# Substitutions in a minibinder against a DUF2283 domain-containing protein

The target was a DUF2283 domain-containing protein.

Target sequence: MKTCYDKEVDVLLIKLSNDKPEYGEDIGEGVIVHFSKEKLPVEIEILGAKRYLVTWLEQALEVSPDKKRLANLLSTTTS

Starting binder sequence: PPWSRAARRARRAARYRRRGPARSARRLREIHRALARVALRLLPRSHQRLVRRSARLAERAESPRAVRVAALALILLFIIA

The two are predicted to dock like this:
Amino acid sequence: MKTCYDKEVDVLLIKLSNDKPEYGEDIGEGVIVHFSKEKLPVEIEILGAKRYLVTWLEQALEVSPDKKRLANLLSTTTS
Amino acid sequence: PPWSRAARRARRAARYRRRGPARSARRLREIHRALARVALRLLPRSHQRLVRRSARLAERAESPRAVRVAALALILLFIIA
Repeated sequence: MKTCYDKEVDVLLIKLSNDKPEYGEDIGEGVIVHFSKEKLPVEIEILGAKRYLVTWLEQALEVSPDKKRLANLLSTTTS
Repeated sequence: PPWSRAARRARRAARYRRRGPARSARRLREIHRALARVALRLLPRSHQRLVRRSARLAERAESPRAVRVAALALILLFIIA
């Protein structure tokens, strides 16, 4: 599983599998799930991810014991 | 990163082959189930309780918005794992 944030367009991409994406479903709120031909999720694309990252950081600080791992991930996305 | 730009371009092309936006609770619930299966395979056992709670929320929800919230919560688990 790999994550990548593209600052130019504010998109967070989460690769769940190396399988080829065949189609995508827009589930709303700027989130698109991409599926293989077997209807398995292979990637998650989050448009406008900056707003979500702020909310997720607040929630993760409540539940995650390893703040450094989250801070490292978010340091590529925060101003 | 060049792979990020290429990935975006490929996903735009794939969108022309996708179904319309997932607006029904039934469709969103199907998407949530598929994500939950992947989460149970990829995420640590410590997260499995949360995955199953999100699945319960999606199963009980009658509105598309409520199912969407459950799906977004599940996607959050992928990010923090």

All structures were modelled, and all effects on binding were predicted from those models rather than measured.

## 1. Positions 8, 28 and 72

The mutant combining Arg8 to Tyr, Leu28 to Trp and Leu72 to Ser ranked below the starting sequence, which remained the parent. Tyr8 lost the salt bridge to target Asp6, while Trp28 still met target Ile27. In a shifted pose, Ser72 left target Glu29 and Val31 for Tyr52 and Trp56. Losing either the charge pair or leucine's nonpolar bulk may have mattered.

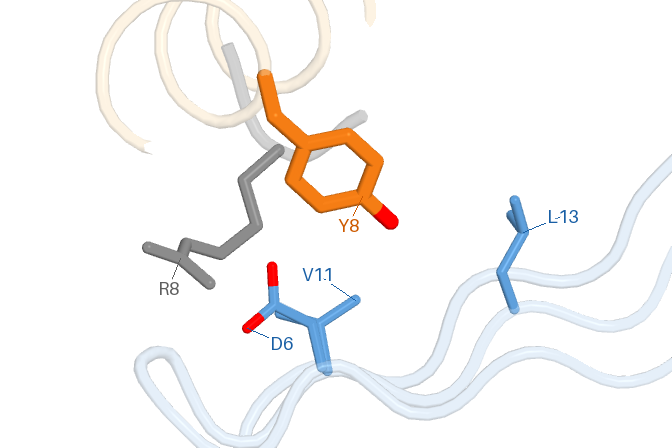
Arg8 to Tyr near target Asp6, Val11 and Leu13, with the old binder overlaid on the new pose (old side chain gray, new orange, target blue). Here and below, any dashes link polar atoms that lie close in one sampled model; only those that persist from model to model count as bonds in the text.

## 2. Positions 14, 71 and 78

Ala14 to Gly, Ala71 to Met and Phe78 to Met left predicted affinity about level and were not kept. Met78 only grazed target Met1, Leu16 and Ile44, where the ring had rested, but Met71 settled against target Ile27, possibly compensating. Position 14 had no stable contact either way.

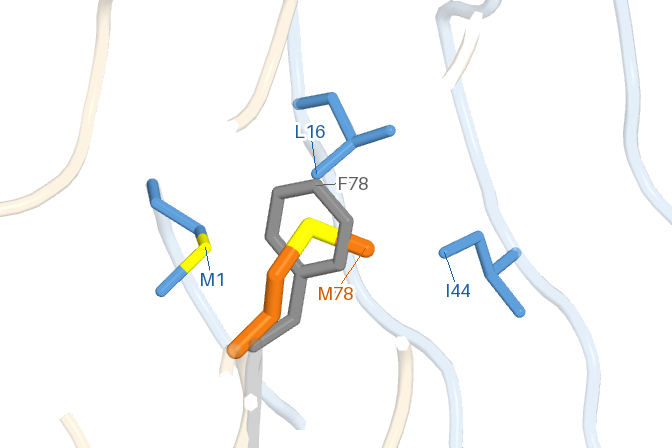
Phe78 to Met beside target Met1, Leu16 and Ile44.

## 3. Positions 21, 28 and 31

With Pro21 to Gln, Leu28 to Val and Ile31 to Arg, the mutant scored far below the parent sequence and was dropped. It could not be placed reliably on the target. Ile31 had nestled among target Glu25, Ile27, Val33 and Phe35, so a charge in this mostly nonpolar patch was a plausible cause, though not tested alone.

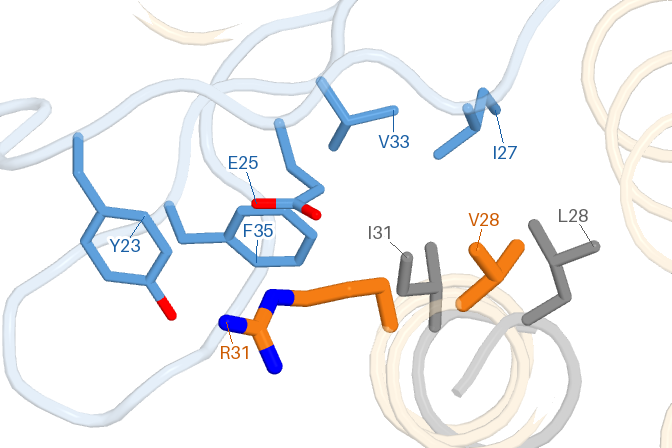
Ile31 to Arg and Leu28 to Val, with target Tyr23, Glu25, Ile27, Val33 and Phe35.

## 4. Positions 18 and 22

Arg18 to Phe and Ala22 to Asn made little difference to the ranking, so the parent sequence stood. Phe18 lay against target Asp26 and Ile32, and Asn22 added hydrogen bonds to target Glu25 and Asp26. Binder Arg5 lost its salt bridge to target Glu8, perhaps offsetting these new loop contacts.

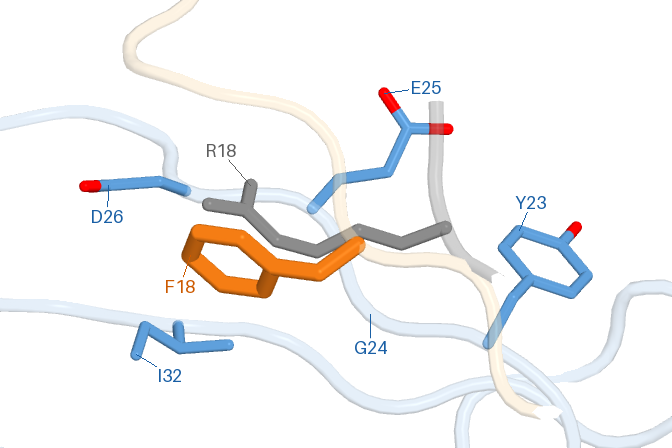
Arg18 to Phe near target Tyr23, Gly24, Glu25, Asp26 and Ile32.

## 5. Positions 46 and 62

Ser46 to Pro with Glu62 to Arg scored about the same as the parent sequence and was not retained. The pose moved, but neither position engaged the target steadily before or after.

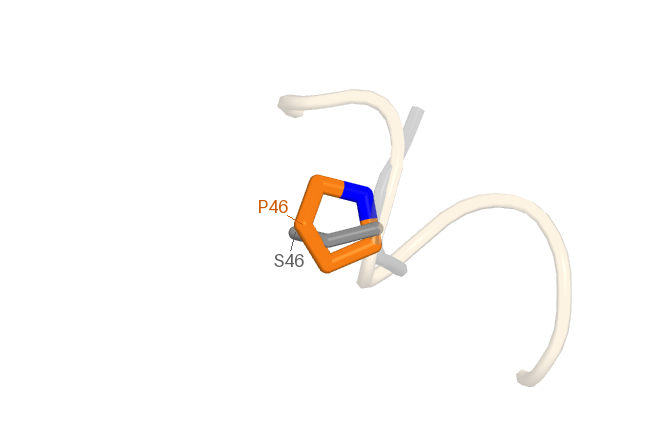
Ser46 to Pro, with no target residue close enough to draw.

## 6. Positions 15, 27 and 78

Together, Arg15 to Met, Arg27 to His and Phe78 to Asn were predicted to impair binding and were discarded. Met15 lost touch with target Ile32, and His27 offered target Glu25 a hydrogen bond in place of a salt bridge. Asn78 kept target Met1 but lost Leu16 and Ile44, suggesting that a small amide suited this hydrophobic surface poorly.

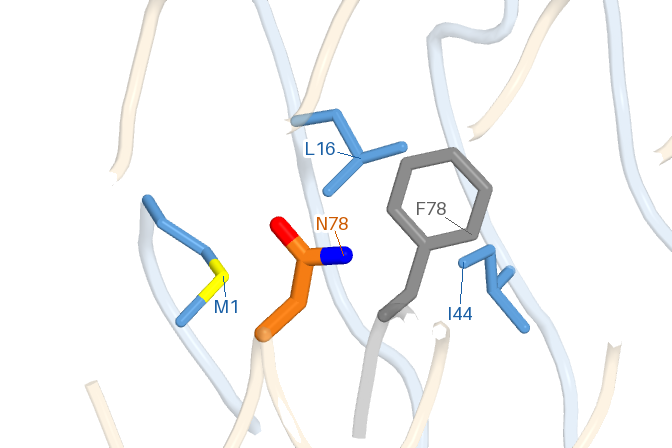
Phe78 to Asn beside target Met1, Leu16 and Ile44.

## 7. Positions 11 and 28

After Arg11 to Glu and Leu28 to Ile, predicted affinity held steady and the parent sequence stayed. Ile28 preserved the contact with target Ile27. The charge reversal removed a salt bridge to target Glu43, which therefore seemed dispensable.

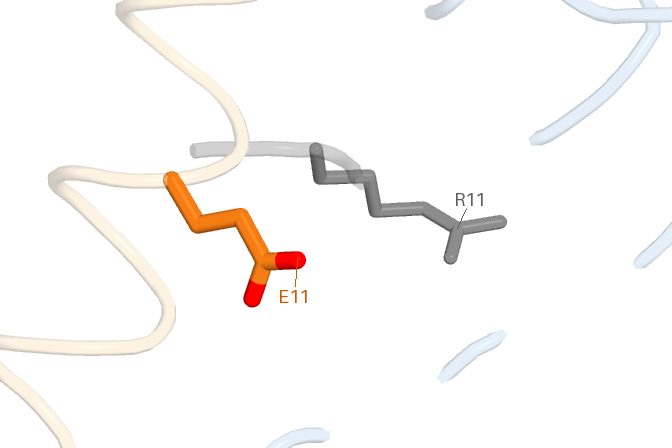
Arg11 to Glu, with the old binder overlaid on the new pose and no target residue in range.

## 8. Positions 4 and 43

The mutant carrying Ser4 to Thr and Leu43 to Tyr ranked alongside the parent sequence and was set aside. Both loop positions were peripheral: residue 4 had no steady partner, and residue 43 only brushed target Met1 in either form.

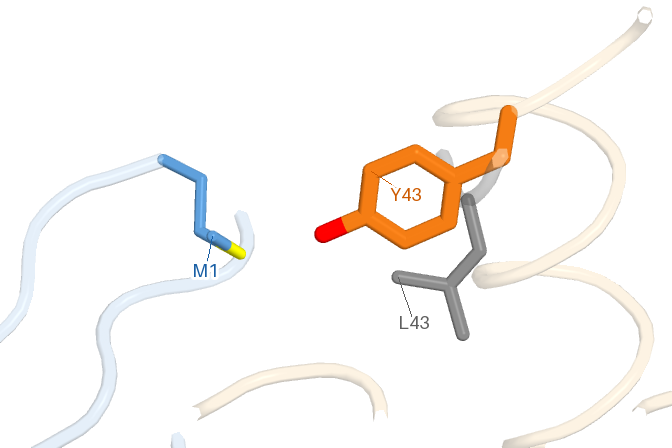
Leu43 to Tyr near target Met1.

## 9. Positions 75 and 79

Ile75 to Met and Ile79 to Glu, in the fourth helix, gave a mutant predicted to bind more weakly, and neither was kept. Met75 retained target Ile44 and added Val31. Ile79 had sat against target Leu12, Ile14 and Ile46, whereas Glu79 hardly reached Leu12 and Leu53. A carboxylate was probably costly to bury among these aliphatic residues.

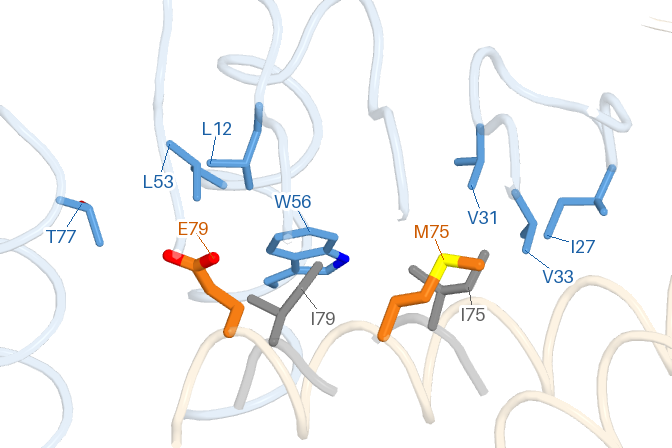
Ile75 to Met and Ile79 to Glu amid target residues including Leu12, Val31, Leu53 and Trp56.

## 10. Positions 35 and 76

Leu35 to Asp with Leu76 to Phe ranked far lower and was rejected. No dependable pose emerged. In the parent sequence, Leu35 had contacted target Val33, Pro41 and Ile44, and Leu76 had met target Trp56. Charge in the former patch seemed the likelier problem, although crowding by Phe76 could not be excluded.

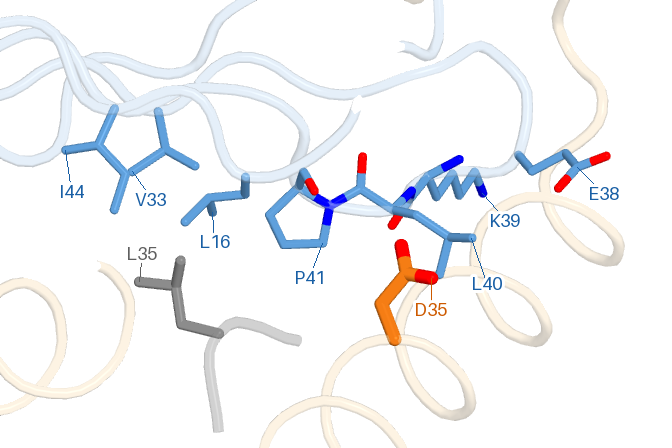
Leu35 to Asp overlaid on the earlier pose, near target residues including Leu16, Val33, Pro41 and Ile44.

## 11. Positions 8 and 42

With Arg8 to Gln and Leu42 to Pro, predicted affinity fell, leaving the parent sequence in place. The pose shifted, Gln8 lacked the salt bridge to target Asp6, and Pro42 no longer reached target Leu16. Proline may also have disturbed the end of the second helix.

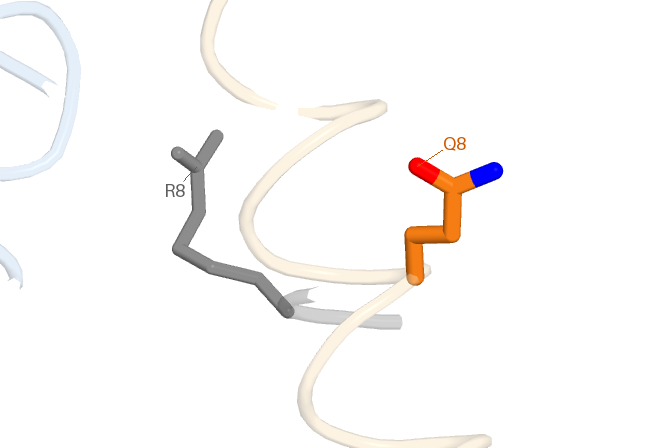
Arg8 to Gln, with the old binder overlaid on the new pose and no target residue nearby.

## 12. Positions 19, 22 and 72

The mutant bearing Arg19 to Leu, Ala22 to Val and Leu72 to Phe was predicted to bind more tightly and became the parent sequence. Phe72 kept target Glu29 and Val31 while adding Ile27, Tyr52 and Trp56, and its backbone hydrogen-bonded to Tyr52. Val22 preserved the backbone pairing with target Asp26, and Leu19 had no steady partner. The ring, spanning the target's strands and helix, was the likeliest contributor, though it was not tested alone.

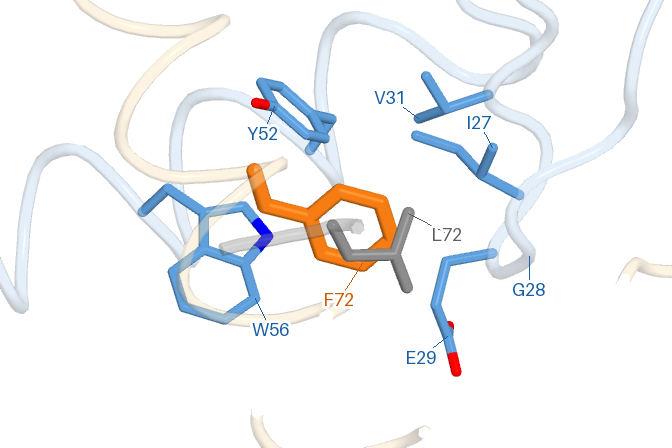
Leu72 to Phe among target Ile27, Gly28, Glu29, Val31, Tyr52 and Trp56.

## 13. Positions 50 and 79

Leu50 to Arg with Ile79 to Val scored above the parent sequence, and both were carried forward. Position 50 had no stable contact. In a shifted pose, Val79 kept target Leu12 but gave up Ile14, Tyr52 and Leu53. These contacts did not explain the gain.

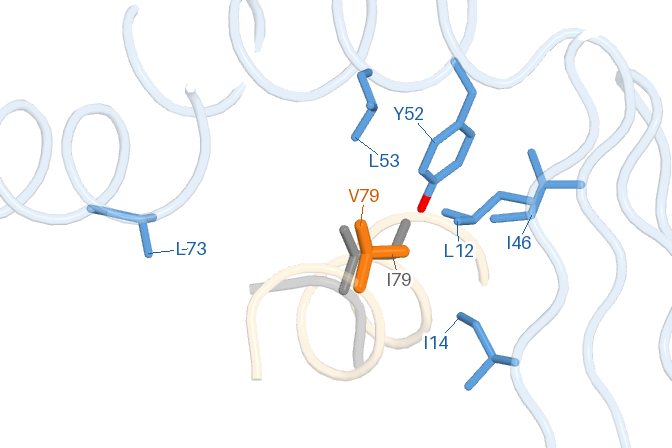
Ile79 to Val with target Leu12, Ile14, Ile46, Tyr52, Leu53 and Leu73.

## 14. Positions 73 and 80

Ala73 to Phe and Ile80 to Leu were predicted to improve binding and joined the parent sequence. Unlike alanine, Phe73 reached target Trp56 and Leu73, plausibly burying more nonpolar surface, while position 80 stayed unengaged. As the pose adjusted, binder Arg65 formed a salt bridge with target Glu62, and binder Arg68 hydrogen-bonded to target Gln59.

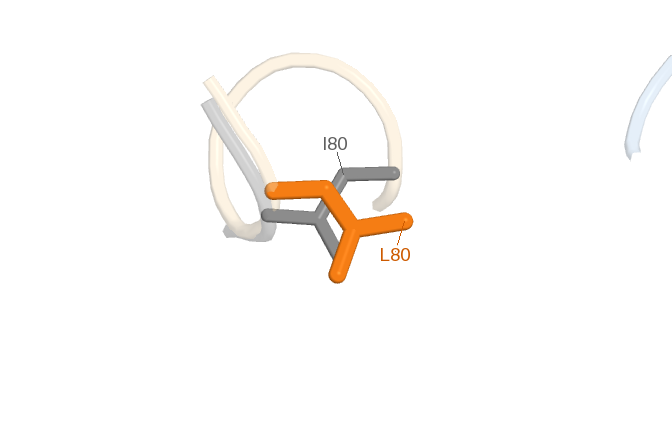
Ile80 to Leu, with the old binder overlaid on the new pose and no target residue within reach.

## 15. Positions 35 and 78

Following Leu35 to Tyr and Phe78 to Val, predicted affinity fell sharply, and the mutant was dropped. Tyr35 made broader contacts, including hydrogen bonds to the target backbone at His34, Val42 and Glu43. Val78, however, traded target Met1, Leu16 and Ile44 for Ile14, and binder Ile31 lost target Val33 as the pose moved. The added contacts apparently could not repay the disrupted packing.

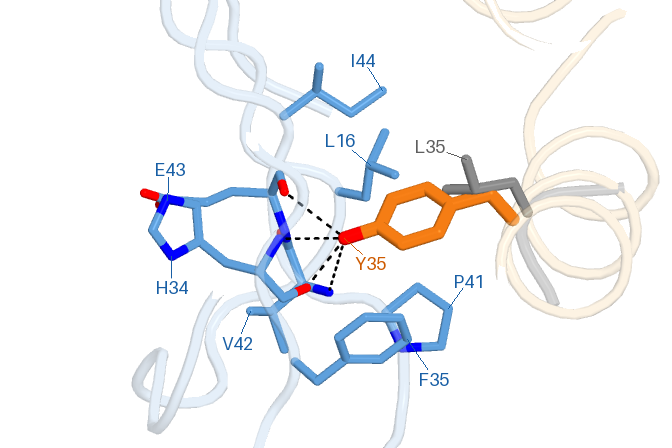
Leu35 to Tyr, with the old binder overlaid on the new pose, near target residues including His34, Pro41, Val42 and Glu43.

## 16. Positions 73, 76 and 79

The combination of Phe73 to Met, Leu76 to Tyr and Val79 to Ala ranked lower and was not adopted. The pose shifted, with Met73 losing target Trp56 and Leu73, and Tyr76 exchanging target Tyr52 for Trp56. Ala79 merely skimmed target Leu12, Ile14 and Leu53. Thinner hydrophobic coverage was a plausible explanation.

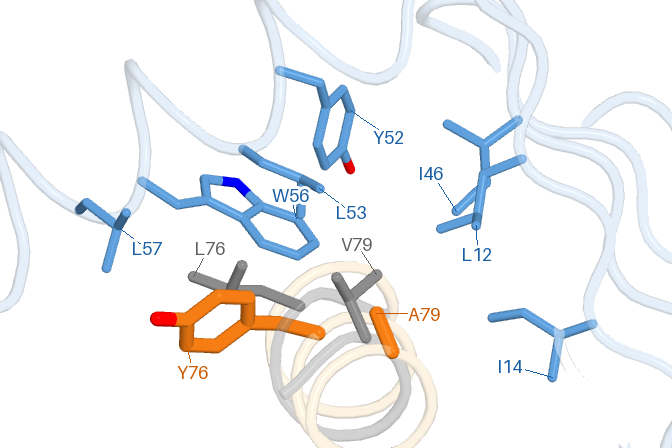
Leu76 to Tyr and Val79 to Ala near target residues including Leu12, Ile14, Tyr52, Leu53 and Trp56.

## 17. Positions 65 and 78

Arg65 to Tyr and Phe78 to Gln were predicted to impair binding severely, so the parent sequence stood. In an altered pose, Tyr65 lost both the salt bridge to target Glu62 and the contact with Val63. Gln78, like asparagine earlier, held only target Met1. Either substitution could have driven the decline.

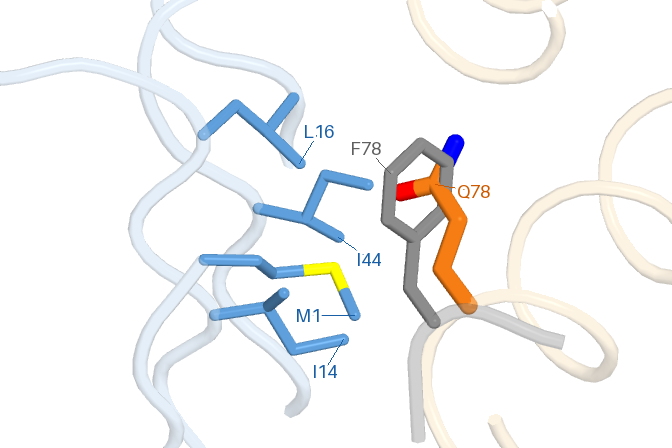
Phe78 to Gln beside target Met1, Ile14, Leu16 and Ile44.

## 18. Positions 50, 72 and 73

With Arg50 to Met, Phe72 to Tyr and Phe73 to Val, the mutant scored far below the parent sequence and was discarded. Met50 lost target Thr76, which Arg50 had come to touch, and Val73 lost target Trp56 and Leu73. Tyr72 hydrogen-bonded to the backbone of target Gly28 but left Tyr52 and Trp56. The shifted binder seemed to have loosened its hold on the target's helices.

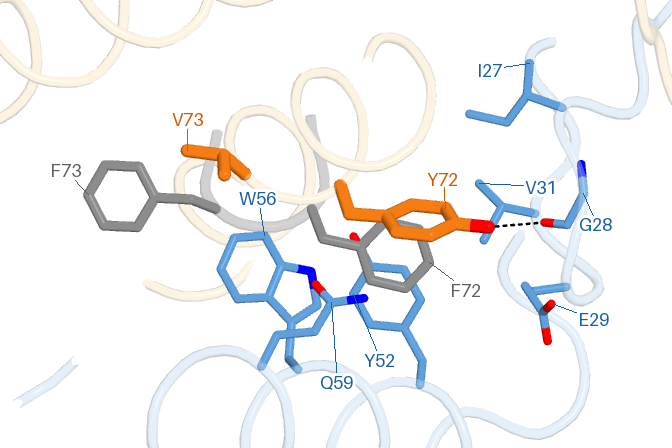
Phe72 to Tyr and Phe73 to Val near target residues including Gly28, Val31, Tyr52 and Trp56.

## The resulting design

Mutant 14 was the best overall, ranking far above the start with a confidently modelled interface. It carried Arg19 to Leu, Ala22 to Val, Leu50 to Arg, Leu72 to Phe, Ala73 to Phe, Ile79 to Val and Ile80 to Leu.

Final sequence: PPWSRAARRARRAARYRRLGPVRSARRLREIHRALARVALRLLPRSHQRRVRRSARLAERAESPRAVRVAAFFLILLFVLA

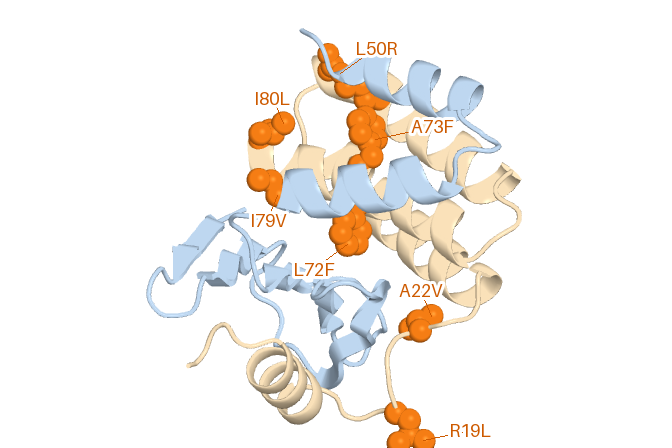
The final complex, with the target pale blue, the binder pale orange and the substituted side chains as orange spheres.

## What the predictions favored

Because substitutions always came in groups, preferences at single positions remained inferences. The predictions favored a hydrophobic face built from the binder's second and fourth helices. On the second, aliphatic Ile31 and Leu35 covered the patch around target Val33. On the fourth, phenylalanines at 72 and 73 both engaged target Trp56, while Phe78 covered target Met1, Leu16 and Ile44. Methionine was tolerated at 78 in one combination, and valine sufficed at 79. Binder Arg27 and Arg65 complemented target Glu25 and Glu62.

The predictions argued against charges at binder positions 31, 35 and 79, small or polar residues at 78, hydroxyl-bearing residues at 72, and removing the ring at 73. Extra hydrogen bonds did not reliably raise the ranking, and well-fitted nonpolar packing appeared to matter more.